Mutating an antibody Fv against a bacterial multi-ubiquitin domain-containing protein

The target is a bacterial multi-ubiquitin domain-containing protein, possibly just one domain of it: MTIEVDRASAGAPYLAAGQQREIHFRVDGEPCETEHRELTPNQIIKEFGRKDPATHYLVQIEEGHERVSYKDKGNDPIELHDGDSFQVISTGPMPVS

The starting Fv, numbered sequentially along each chain, is: VH: EVKLQESGGGLVQPGGSMKLSCVASGFTFSSYGMSWVRQSPEKGLEWVAEILSKKKNYATHYAESVKGKFIISRDDSKSRLYLQMNSLRAEDTGIYYCVLDGEGTGLYGYWGQGTSVTVSS VL: DIQLTQSPAFMAASPGEKVTITCSVSSSIELAGLHWYQQKSETSPKPWIYGASNLISGVPVRFSGSGSGTSYSLTISSMEAEDAATYYCQQDESYPLTFGGGTKLEIK

Here is the predicted structure of the unmutated complex.
């Protein structure tokens, strides 16, 4: 017996919610996801890198060894795309060995 | 699982030519830039050449020491990377590795086992 | 071209000793473009540290990386026998990509 689901019900949760798309990206090699199409570098550093934006900046890594530095641009929103890759970099002296 | 396997190395006389091949599997080859790195006792690790993906119009870059005599190329339909080496000299002797970033970090995360090239009379 | 000079070229350390290997870069680079590899005899180099300080998955936590500008280092807080290897730094900020000459680390 086939069970059919009535999707036309008024006020019901949208059952096709799987149509909303999360953006999948990486921070320091760790997989991350967000529903936001834009975030600031400082939001990415804090929420996904779990680092202090006051002492860190964000770099985006692209093919061909190209890098986009967001140093001093921490509050400027950037558009996120699937497959984006970022690194969180300290602005101060690294701890000495 | 990413796998890179080089072949085509061997012994060649100075002035000779040789073509190296690398078979890639376990990832979407056409989406990634690929590189050759070589290693010798005298010079250590040395980046040789890079060819980017179709998205970057297959742009190429060469170390100065091989510019004009080596040609990097790729065949995305076969998941193969190539290095045509011409006008070989003794200083081109070494182990040649097929390498890939793979994780978007800029670091070569994946290396083949290498193929040995010896330029000697 | 950006030259990388590693120091020392050779080093031996006893189990438990702290080890520091340095990589001097001929002109200032962003630390995101500074990487380290480990190579053991008869094998390909292994990715070890990227972006100066980020450990590759599976690298023991006794390893760390630091530095900025023209001076970078790899540190082993407590030497173990399995850490005996050659370590290479590499920059990828500008073409041509360049590697350091290597530091061969042996266990006493």
């Amino acid at each position: 017996m086939t069970i059919e689901v009535d999707r036309a019900s008024a006020g019901a949760p949208y059952l096709a919610a799987g149509q909303q798309r999360e953006i999948h990206f990486r921070v320091d090699g760790e997989p991350c996801e967000t529903e936001h199409r834009e975030l600031t570098p400082n939001q990415i550093i804090k929420e996904f890198g779990r680092k202090d934006p006051a002492t860190h900046y964000l770099v985006q890594i692209e093919e061909g060894h190209e890098r986009v530095s967001y140093k001093d641009k921490g509050n400027d929103p950037i558009e996120l795309h699937d497959g984006d890759s970022f690194q969180v970099i300290s602005t101060g002296p690294m701890p000495v060995s | 699982e990413v796998k890179l396997q080089e072949s085509g190395g061997g012994l060649v006389q100075p002035g000779g030519s040789m073509k190296l091949s690398c078979v890639a599997s376990g990832f979407t080859f056409s989406s990634y830039g690929m590189s050759w790195v070589r290693q010798s006792p005298e010079k250590g690790l040395e980046w040789v050449a890079e060819i980017l993906s179709k998205k970057k119009n297959y742009a190429t870059h060469y170390a100065e020491s091989v510019k004009g005599k080596f040609i990097i190329s790729r065949d995305d339909s076969k998941s193969r990377l190539y290095l045509q080496m011409n006008s070989l000299r003794a200083e081109d002797t070494g182990i040649y590795y097929c390498v890939l970033d793979g994780e978007g970090t800029g670091l070569y995360g994946y290396w083949g086992q290498g193929t040995s090239v010896t330029v000697s009379s | 071209d950006i030259q990388l000079t590693q120091s020392p070229a050779f080093m031996a350390a006893s189990p438990g000793e702290k080890v520091t290997i340095t990589c001097s870069v001929s002109s200032s680079i962003e630390l995101a473009g500074l990487h380290w590899y480990q190579q053991k005899s008869e094998t390909s180099p292994k990715p070890w540290i990227y972006g100066a300080s980020n450990l590759i998955s599976g690298v023991p936590v006794r390893f760390s990386g630091s530095g900025s500008g023209t001076s970078y280092s790899l540190t082993i807080s407590s030497m173990e026998a399995e850490d005996a290897a050659t370590y290479y730094c590499q920059q990828d900020e500008s073409y041509p990509l360049t590697f350091g000459g290597g530091t061969k680390l042996e266990i006493k």

Every structure here is computed, and every verdict on binding comes from a predicted score for the interface rather than a measurement.

1. Problem: Heavy-chain Glu103, in CDR-H3, forms a salt bridge with target Arg26. What does E103F do to the starting design? Solution: The mutation is predicted to be tolerated but is not kept. The pose shifts and Phe103 finds no steady partner, so the salt bridge seems dispensable here.

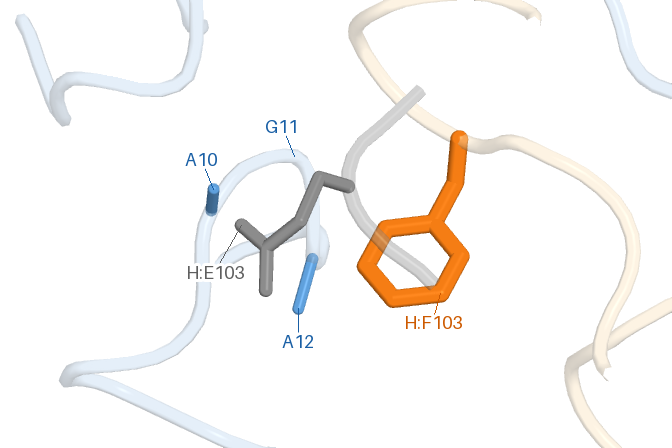
Heavy-chain E103F near target Ala10, Gly11 and Ala12, with the old binder laid onto the new pose (old side chain gray, new orange, target blue). Only one of the repeated predictions is pictured each time, with dashes for its possible hydrogen bonds; the description keeps to bonds found in a majority of the models.

2. Problem: The backbone of heavy-chain Gly33, in CDR-H1, hydrogen-bonds to target Glu63. How does G33S fare? Solution: It is superior by the score and becomes the working design. Ser33 keeps the backbone bond, adds a side-chain bond and rests against Glu63. A small hydroxyl donor probably suits this carboxylate.

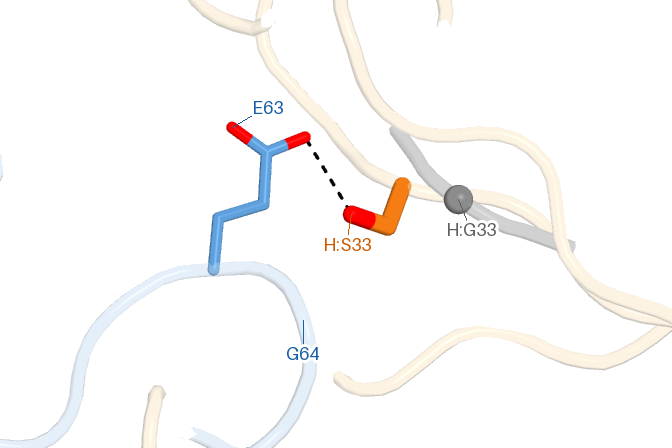
Heavy-chain G33S with target Glu63 and Gly64.

3. Problem: In the heavy chain, Tyr32 grazes target Glu63, Asp101 has no steady partner and Glu103 pairs with target Arg26. What follows from Y32H, D101Y and E103F together? Solution: The set is predicted to be advantageous and is carried forward. In a shifted pose, Tyr101 lies against target Ile61 and His65 and hydrogen-bonds to Arg67, Phe103 leans on Arg26, and His32 still only grazes Glu63. Rings may cover this surface better than acids do, though no single mutation can be credited.

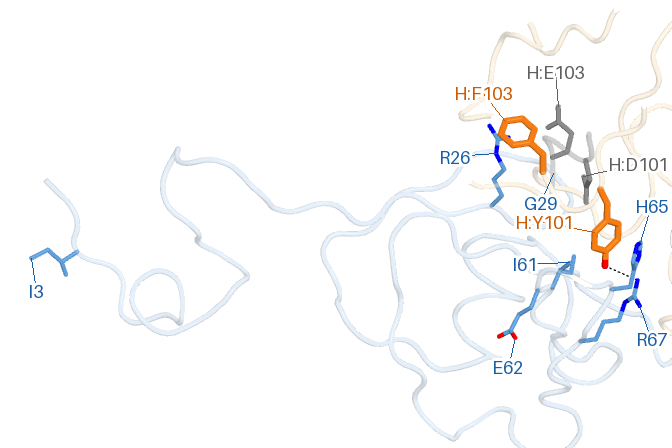
Heavy-chain E103F and D101Y with target Arg26, Ile61, His65 and Arg67.

4. Problem: Heavy-chain Phe103 leans on target Arg26, while the backbones of Gly104 and Gly106 bond to target Gly29 and Arg67. How do F103R, G104N and G106W compare with the working design? Solution: The variant is inferior by the score and is dropped. Arg103 has no steady contact, Asn104 reaches target Arg26 and Ser85, and Trp106 covers Ile61 and His65. The pose shifts, and heavy-chain Tyr101 and Tyr108 lose packing on those last two residues, so the tryptophan may merely displace existing contacts.

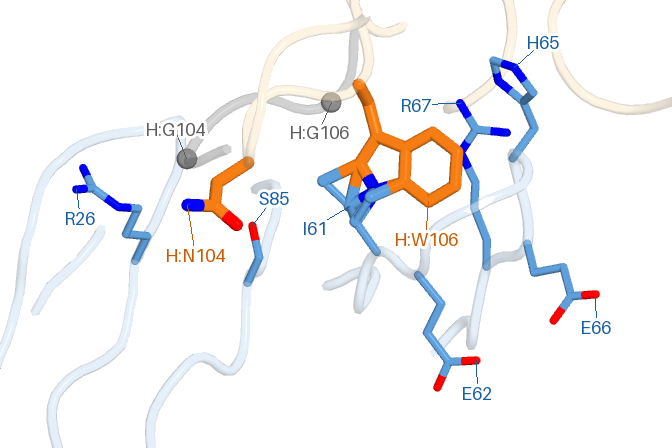
Heavy-chain G106W and G104N with target Arg26, Ile61, His65 and Ser85.

5. Problem: Heavy-chain Ser31, in CDR-H1, just brushes target Glu63. What is the effect of S31A? Solution: The score is essentially level, and the working design stands. Ala31 is equally peripheral, suggesting the hydroxyl contributes little.

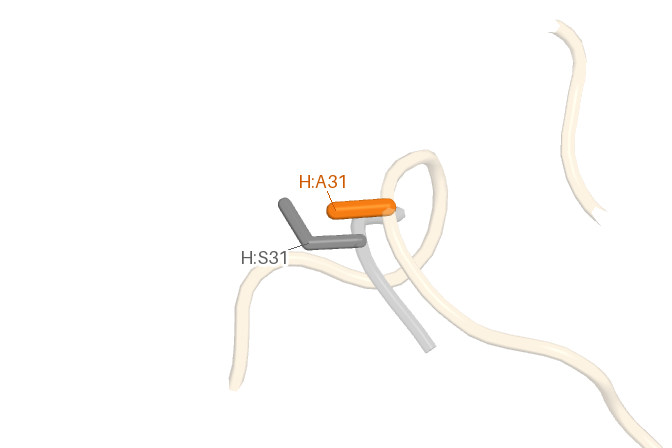
Heavy-chain S31A, with no target residue close enough to draw.

6. Problem: Light-chain Asp92, in CDR-L3, touches and hydrogen-bonds to target His65 and forms a salt bridge with Arg67. What happens with D92S? Solution: This step is predicted to be damaging, so Asp92 stays. Ser92 makes only a backbone bond to Arg67. Light-chain Glu93 takes up a salt bridge with that arginine as the pose shifts, but apparently cannot replace an acid placed to engage both target residues.

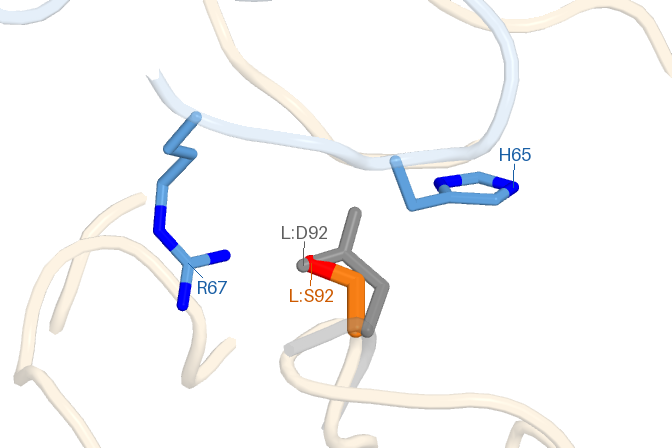
Light-chain D92S with target His65 and Arg67, the old binder laid onto the new pose.

7. Problem: Heavy-chain Leu52, in CDR-H2, rests on target Glu63 and Gly64. What comes of L52G? Solution: The change is predicted to be tolerated, without being adopted. Gly52 hardly reaches Glu63, but heavy-chain Ser33 settles against that residue and heavy-chain Lys56 gains a salt bridge with target Glu66, perhaps offsetting the loss.

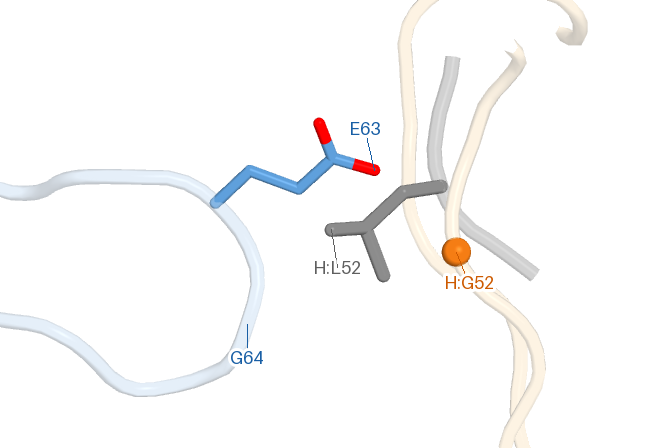
Heavy-chain L52G with target Glu63 and Gly64.

8. Problem: Heavy-chain Gly104 bonds backbone to backbone with target Gly29, light-chain Leu31 skims target Tyr57 and Ile89, and light-chain Asp92 holds target His65 and Arg67. How does heavy-chain G104A fare with light-chain L31H and D92Q? Solution: The trio is inferior by the score and is set aside. The pose is different, with His31 on target Met94 and Ala104 lacking the backbone bond. Gln92 keeps His65 but cannot form the salt bridge, which fits step 6, although the other mutations may share the blame.

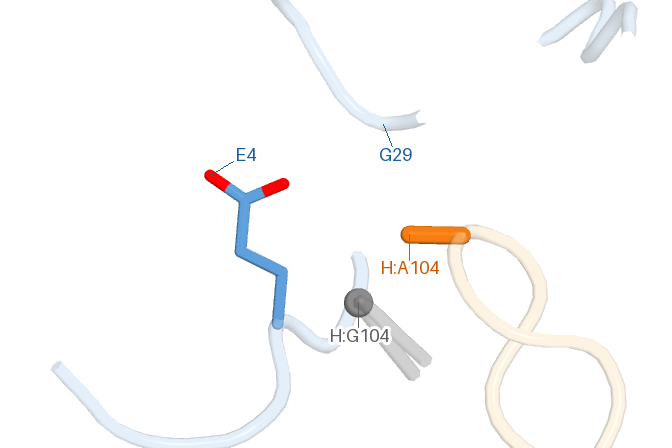
Heavy-chain G104A with target Glu4 and Gly29, the old binder laid onto the new pose.

9. Problem: Heavy-chain Ser31 lightly touches target Glu63, heavy-chain Gly102 skims target Ile61 and Ser85, and light-chain Leu31 skims target Tyr57 and Ile89. What do heavy-chain S31A and G102S do with light-chain L31D? Solution: Together they are predicted to be advantageous, and all three join the working design. The new residues make only glancing contacts, but the pose shifts so that heavy-chain Gly26, Phe27 and Thr28 meet target Arg7, Val5 and Asp6, while Phe103 leaves target Arg26. The gain may come from this hold on the target's N-terminal stretch.

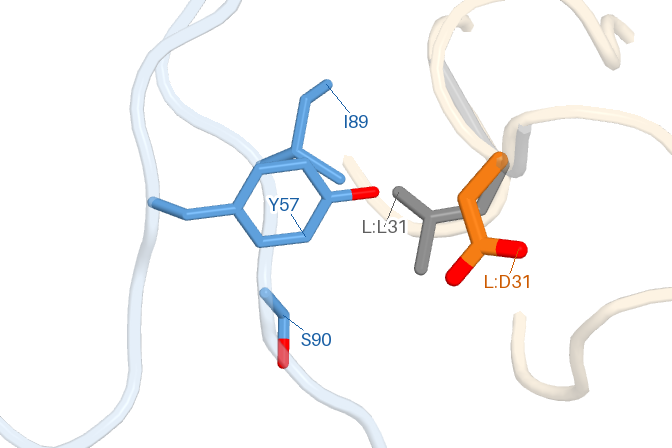
Light-chain L31D with target Tyr57, Ile89 and Ser90, the old binder laid onto the new pose.

10. Problem: Light-chain Glu93, in CDR-L3, is in faint contact with target His65 and Arg67. How does E93D compare? Solution: The shorter acid is superior by the score and is kept. Its contacts are just as faint and do not explain the gain.

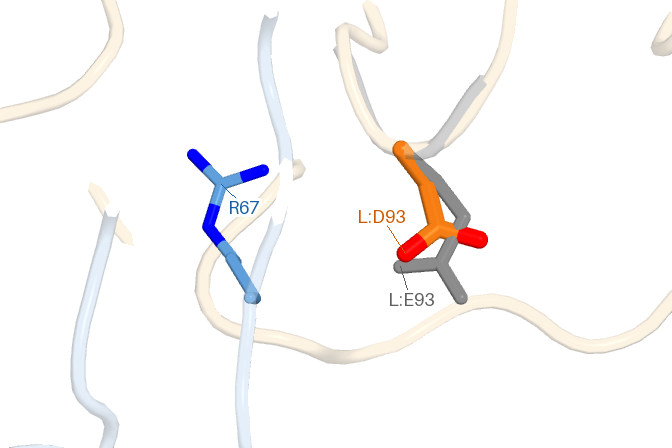
Light-chain E93D with target Arg67.

11. Problem: Heavy-chain Ser33 hydrogen-bonds to target Glu63, and in CDR-L2, light-chain Gly51 grazes target Ile89 while Ser57 rests on target Met1. What results from heavy-chain S33T with light-chain G51W and S57T? Solution: The combination is predicted to be highly damaging and is discarded. Thr33 keeps the Glu63 bonds, Thr57 bonds to the Met1 backbone, and Trp51 spreads over target Val59, Ile61, Gln87 and Ile89. Heavy-chain Thr105 loses its bond to Gln87, so the bulky ring may crowd CDR-H3, but the contacts leave so large a drop unexplained.

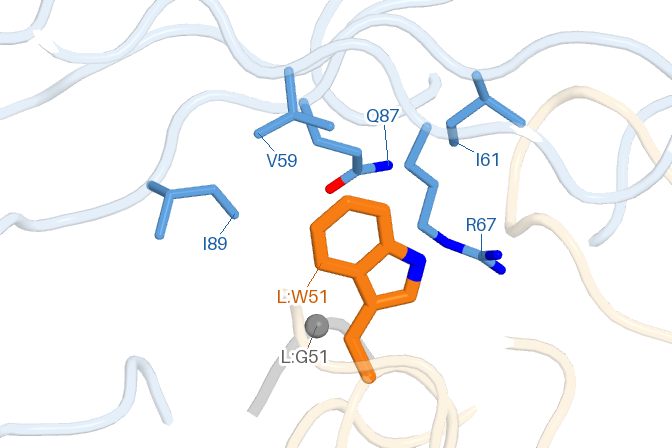
Light-chain G51W with target Val59, Ile61, Gln87 and Ile89.

12. Problem: In the heavy chain, His32 now engages target Val5 and Asp6, Tyr101 lies on target His65, and Phe103 covers target Ile61, Glu62, Glu63 and Ser85. What if H32Y, Y101D and F103E restore the starting residues? Solution: The result is far inferior by the score, and the working design is unchanged. Tyr32 makes the same contacts as histidine, whereas Asp101 and Glu103 scarcely reach the target. Lost aromatic packing is the likely cause, though the two positions cannot be separated here.

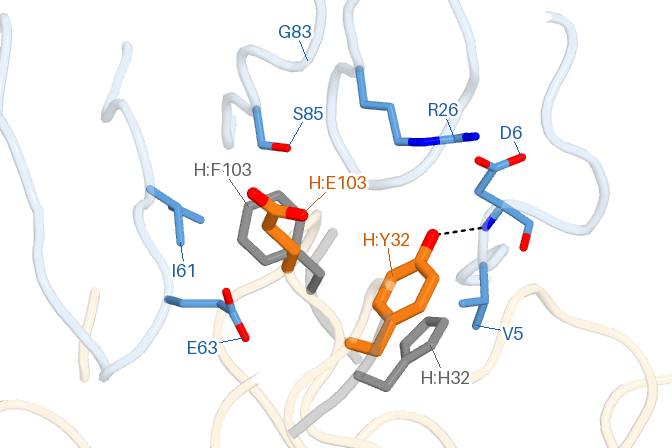
Heavy-chain F103E and H32Y with target Val5, Asp6, Ile61, Glu63 and Ser85.

13. Problem: Light-chain Ile56, in CDR-L2, sits against target Ile3. What does I56E do? Solution: It is predicted to be tolerated and is not carried forward. Glu56 has no steady partner, so this hydrophobic contact appears to matter little.

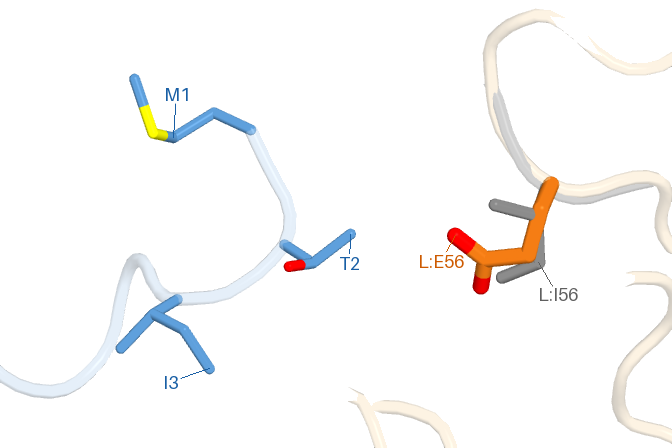
Light-chain I56E with target Met1, Thr2 and Ile3.

14. Problem: Heavy-chain Thr28 rests on target Asp6 and shares a backbone bond with it, light-chain Gly33 brushes target Arg67, and light-chain Tyr95 lies over target Gly64 and His65. How does heavy-chain T28Y fare with light-chain G33H and Y95L? Solution: This set is predicted to be severely damaging and is rejected. The model cannot place the variant reliably, so no new contacts can be read. Added bulk or the lost ring beside His65 could be responsible, but that is conjecture.

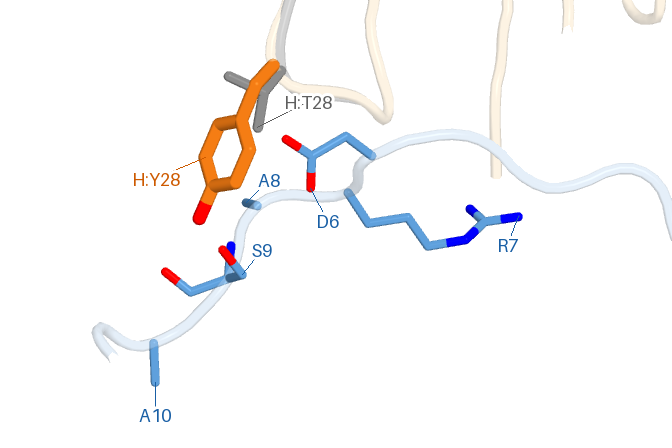
Heavy-chain T28Y near target Asp6, Arg7 and Ala8, the variant laid onto the earlier design's pose.

15. Problem: Heavy-chain Ser102 skims target Ile3 and Glu4, heavy-chain Phe103 covers target Ile61 to Glu63 and Ser85, and light-chain Asp31 skims target Tyr57, Ile89 and Ser90. What follows from heavy-chain S102G and F103E with light-chain L31D reversed, that is, D31L? Solution: The variant is much inferior by the score and is not kept. In a shifted pose, Gly102 has no steady contact, Glu103 regains target Arg26, Leu31 rests on Ile89, and light-chain Glu30 loses Tyr57. The salt bridge seems a poor trade for the ring's packing in this design, though not in step 1, and the other mutations may contribute.

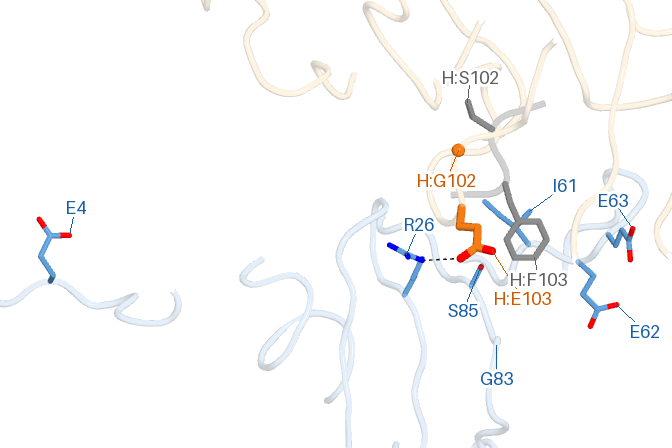
Heavy-chain F103E and S102G with target Glu4, Arg26, Ile61, Glu63 and Ser85.

The best design overall comes from step 10 and is far superior to the start by the score, with a confidently predicted interface. It carries heavy-chain S31A, Y32H, G33S, D101Y, G102S and E103F, and light-chain L31D and E93D.

Its sequence is: VH: EVKLQESGGGLVQPGGSMKLSCVASGFTFSAHSMSWVRQSPEKGLEWVAEILSKKKNYATHYAESVKGKFIISRDDSKSRLYLQMNSLRAEDTGIYYCVLYSFGTGLYGYWGQGTSVTVSS VL: DIQLTQSPAFMAASPGEKVTITCSVSSSIEDAGLHWYQQKSETSPKPWIYGASNLISGVPVRFSGSGSGTSYSLTISSMEAEDAATYYCQQDDSYPLTFGGGTKLEIK

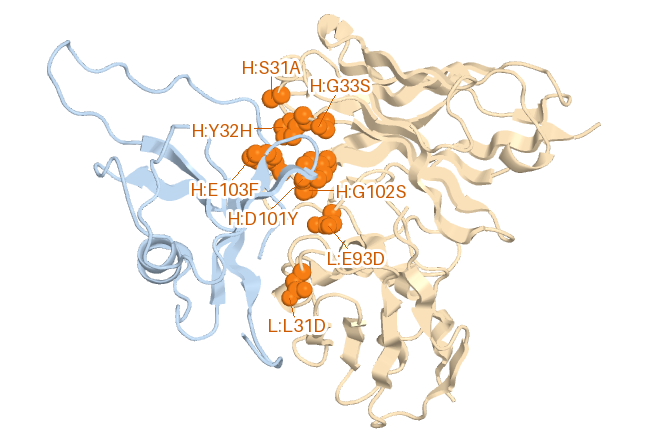
The whole final complex, with the target pale blue, the binder pale orange and side chains that differ from the start as orange spheres.

For this target, the predictions favor a binder centered on its Glu63, His65 and Arg67. Glu63 suits small hydrogen-bond donors, such as heavy-chain Ser33 and Ser53. His65 and Arg67 suit an acid at light-chain 92, with aspartate preferred to glutamate at 93. In the best design, His65 is also enclosed by heavy-chain Glu50 and Tyr101 and light-chain Tyr95 and Leu97, while heavy-chain Phe103 covers the patch around target Ile61. Heavy-chain Phe27, Thr28 and His32 add packing and backbone bonds along target Val5 and Asp6.

Heavy-chain 31 and 52 and light-chain 56 each tolerate the single mutation tried. The predictions argue against removing the charge at light-chain 92 or returning heavy-chain 101 and 103 to acids. They also discourage enlarging the glycines at heavy-chain 104 and 106 and light-chain 33 and 51, although those changes are tested only in combinations.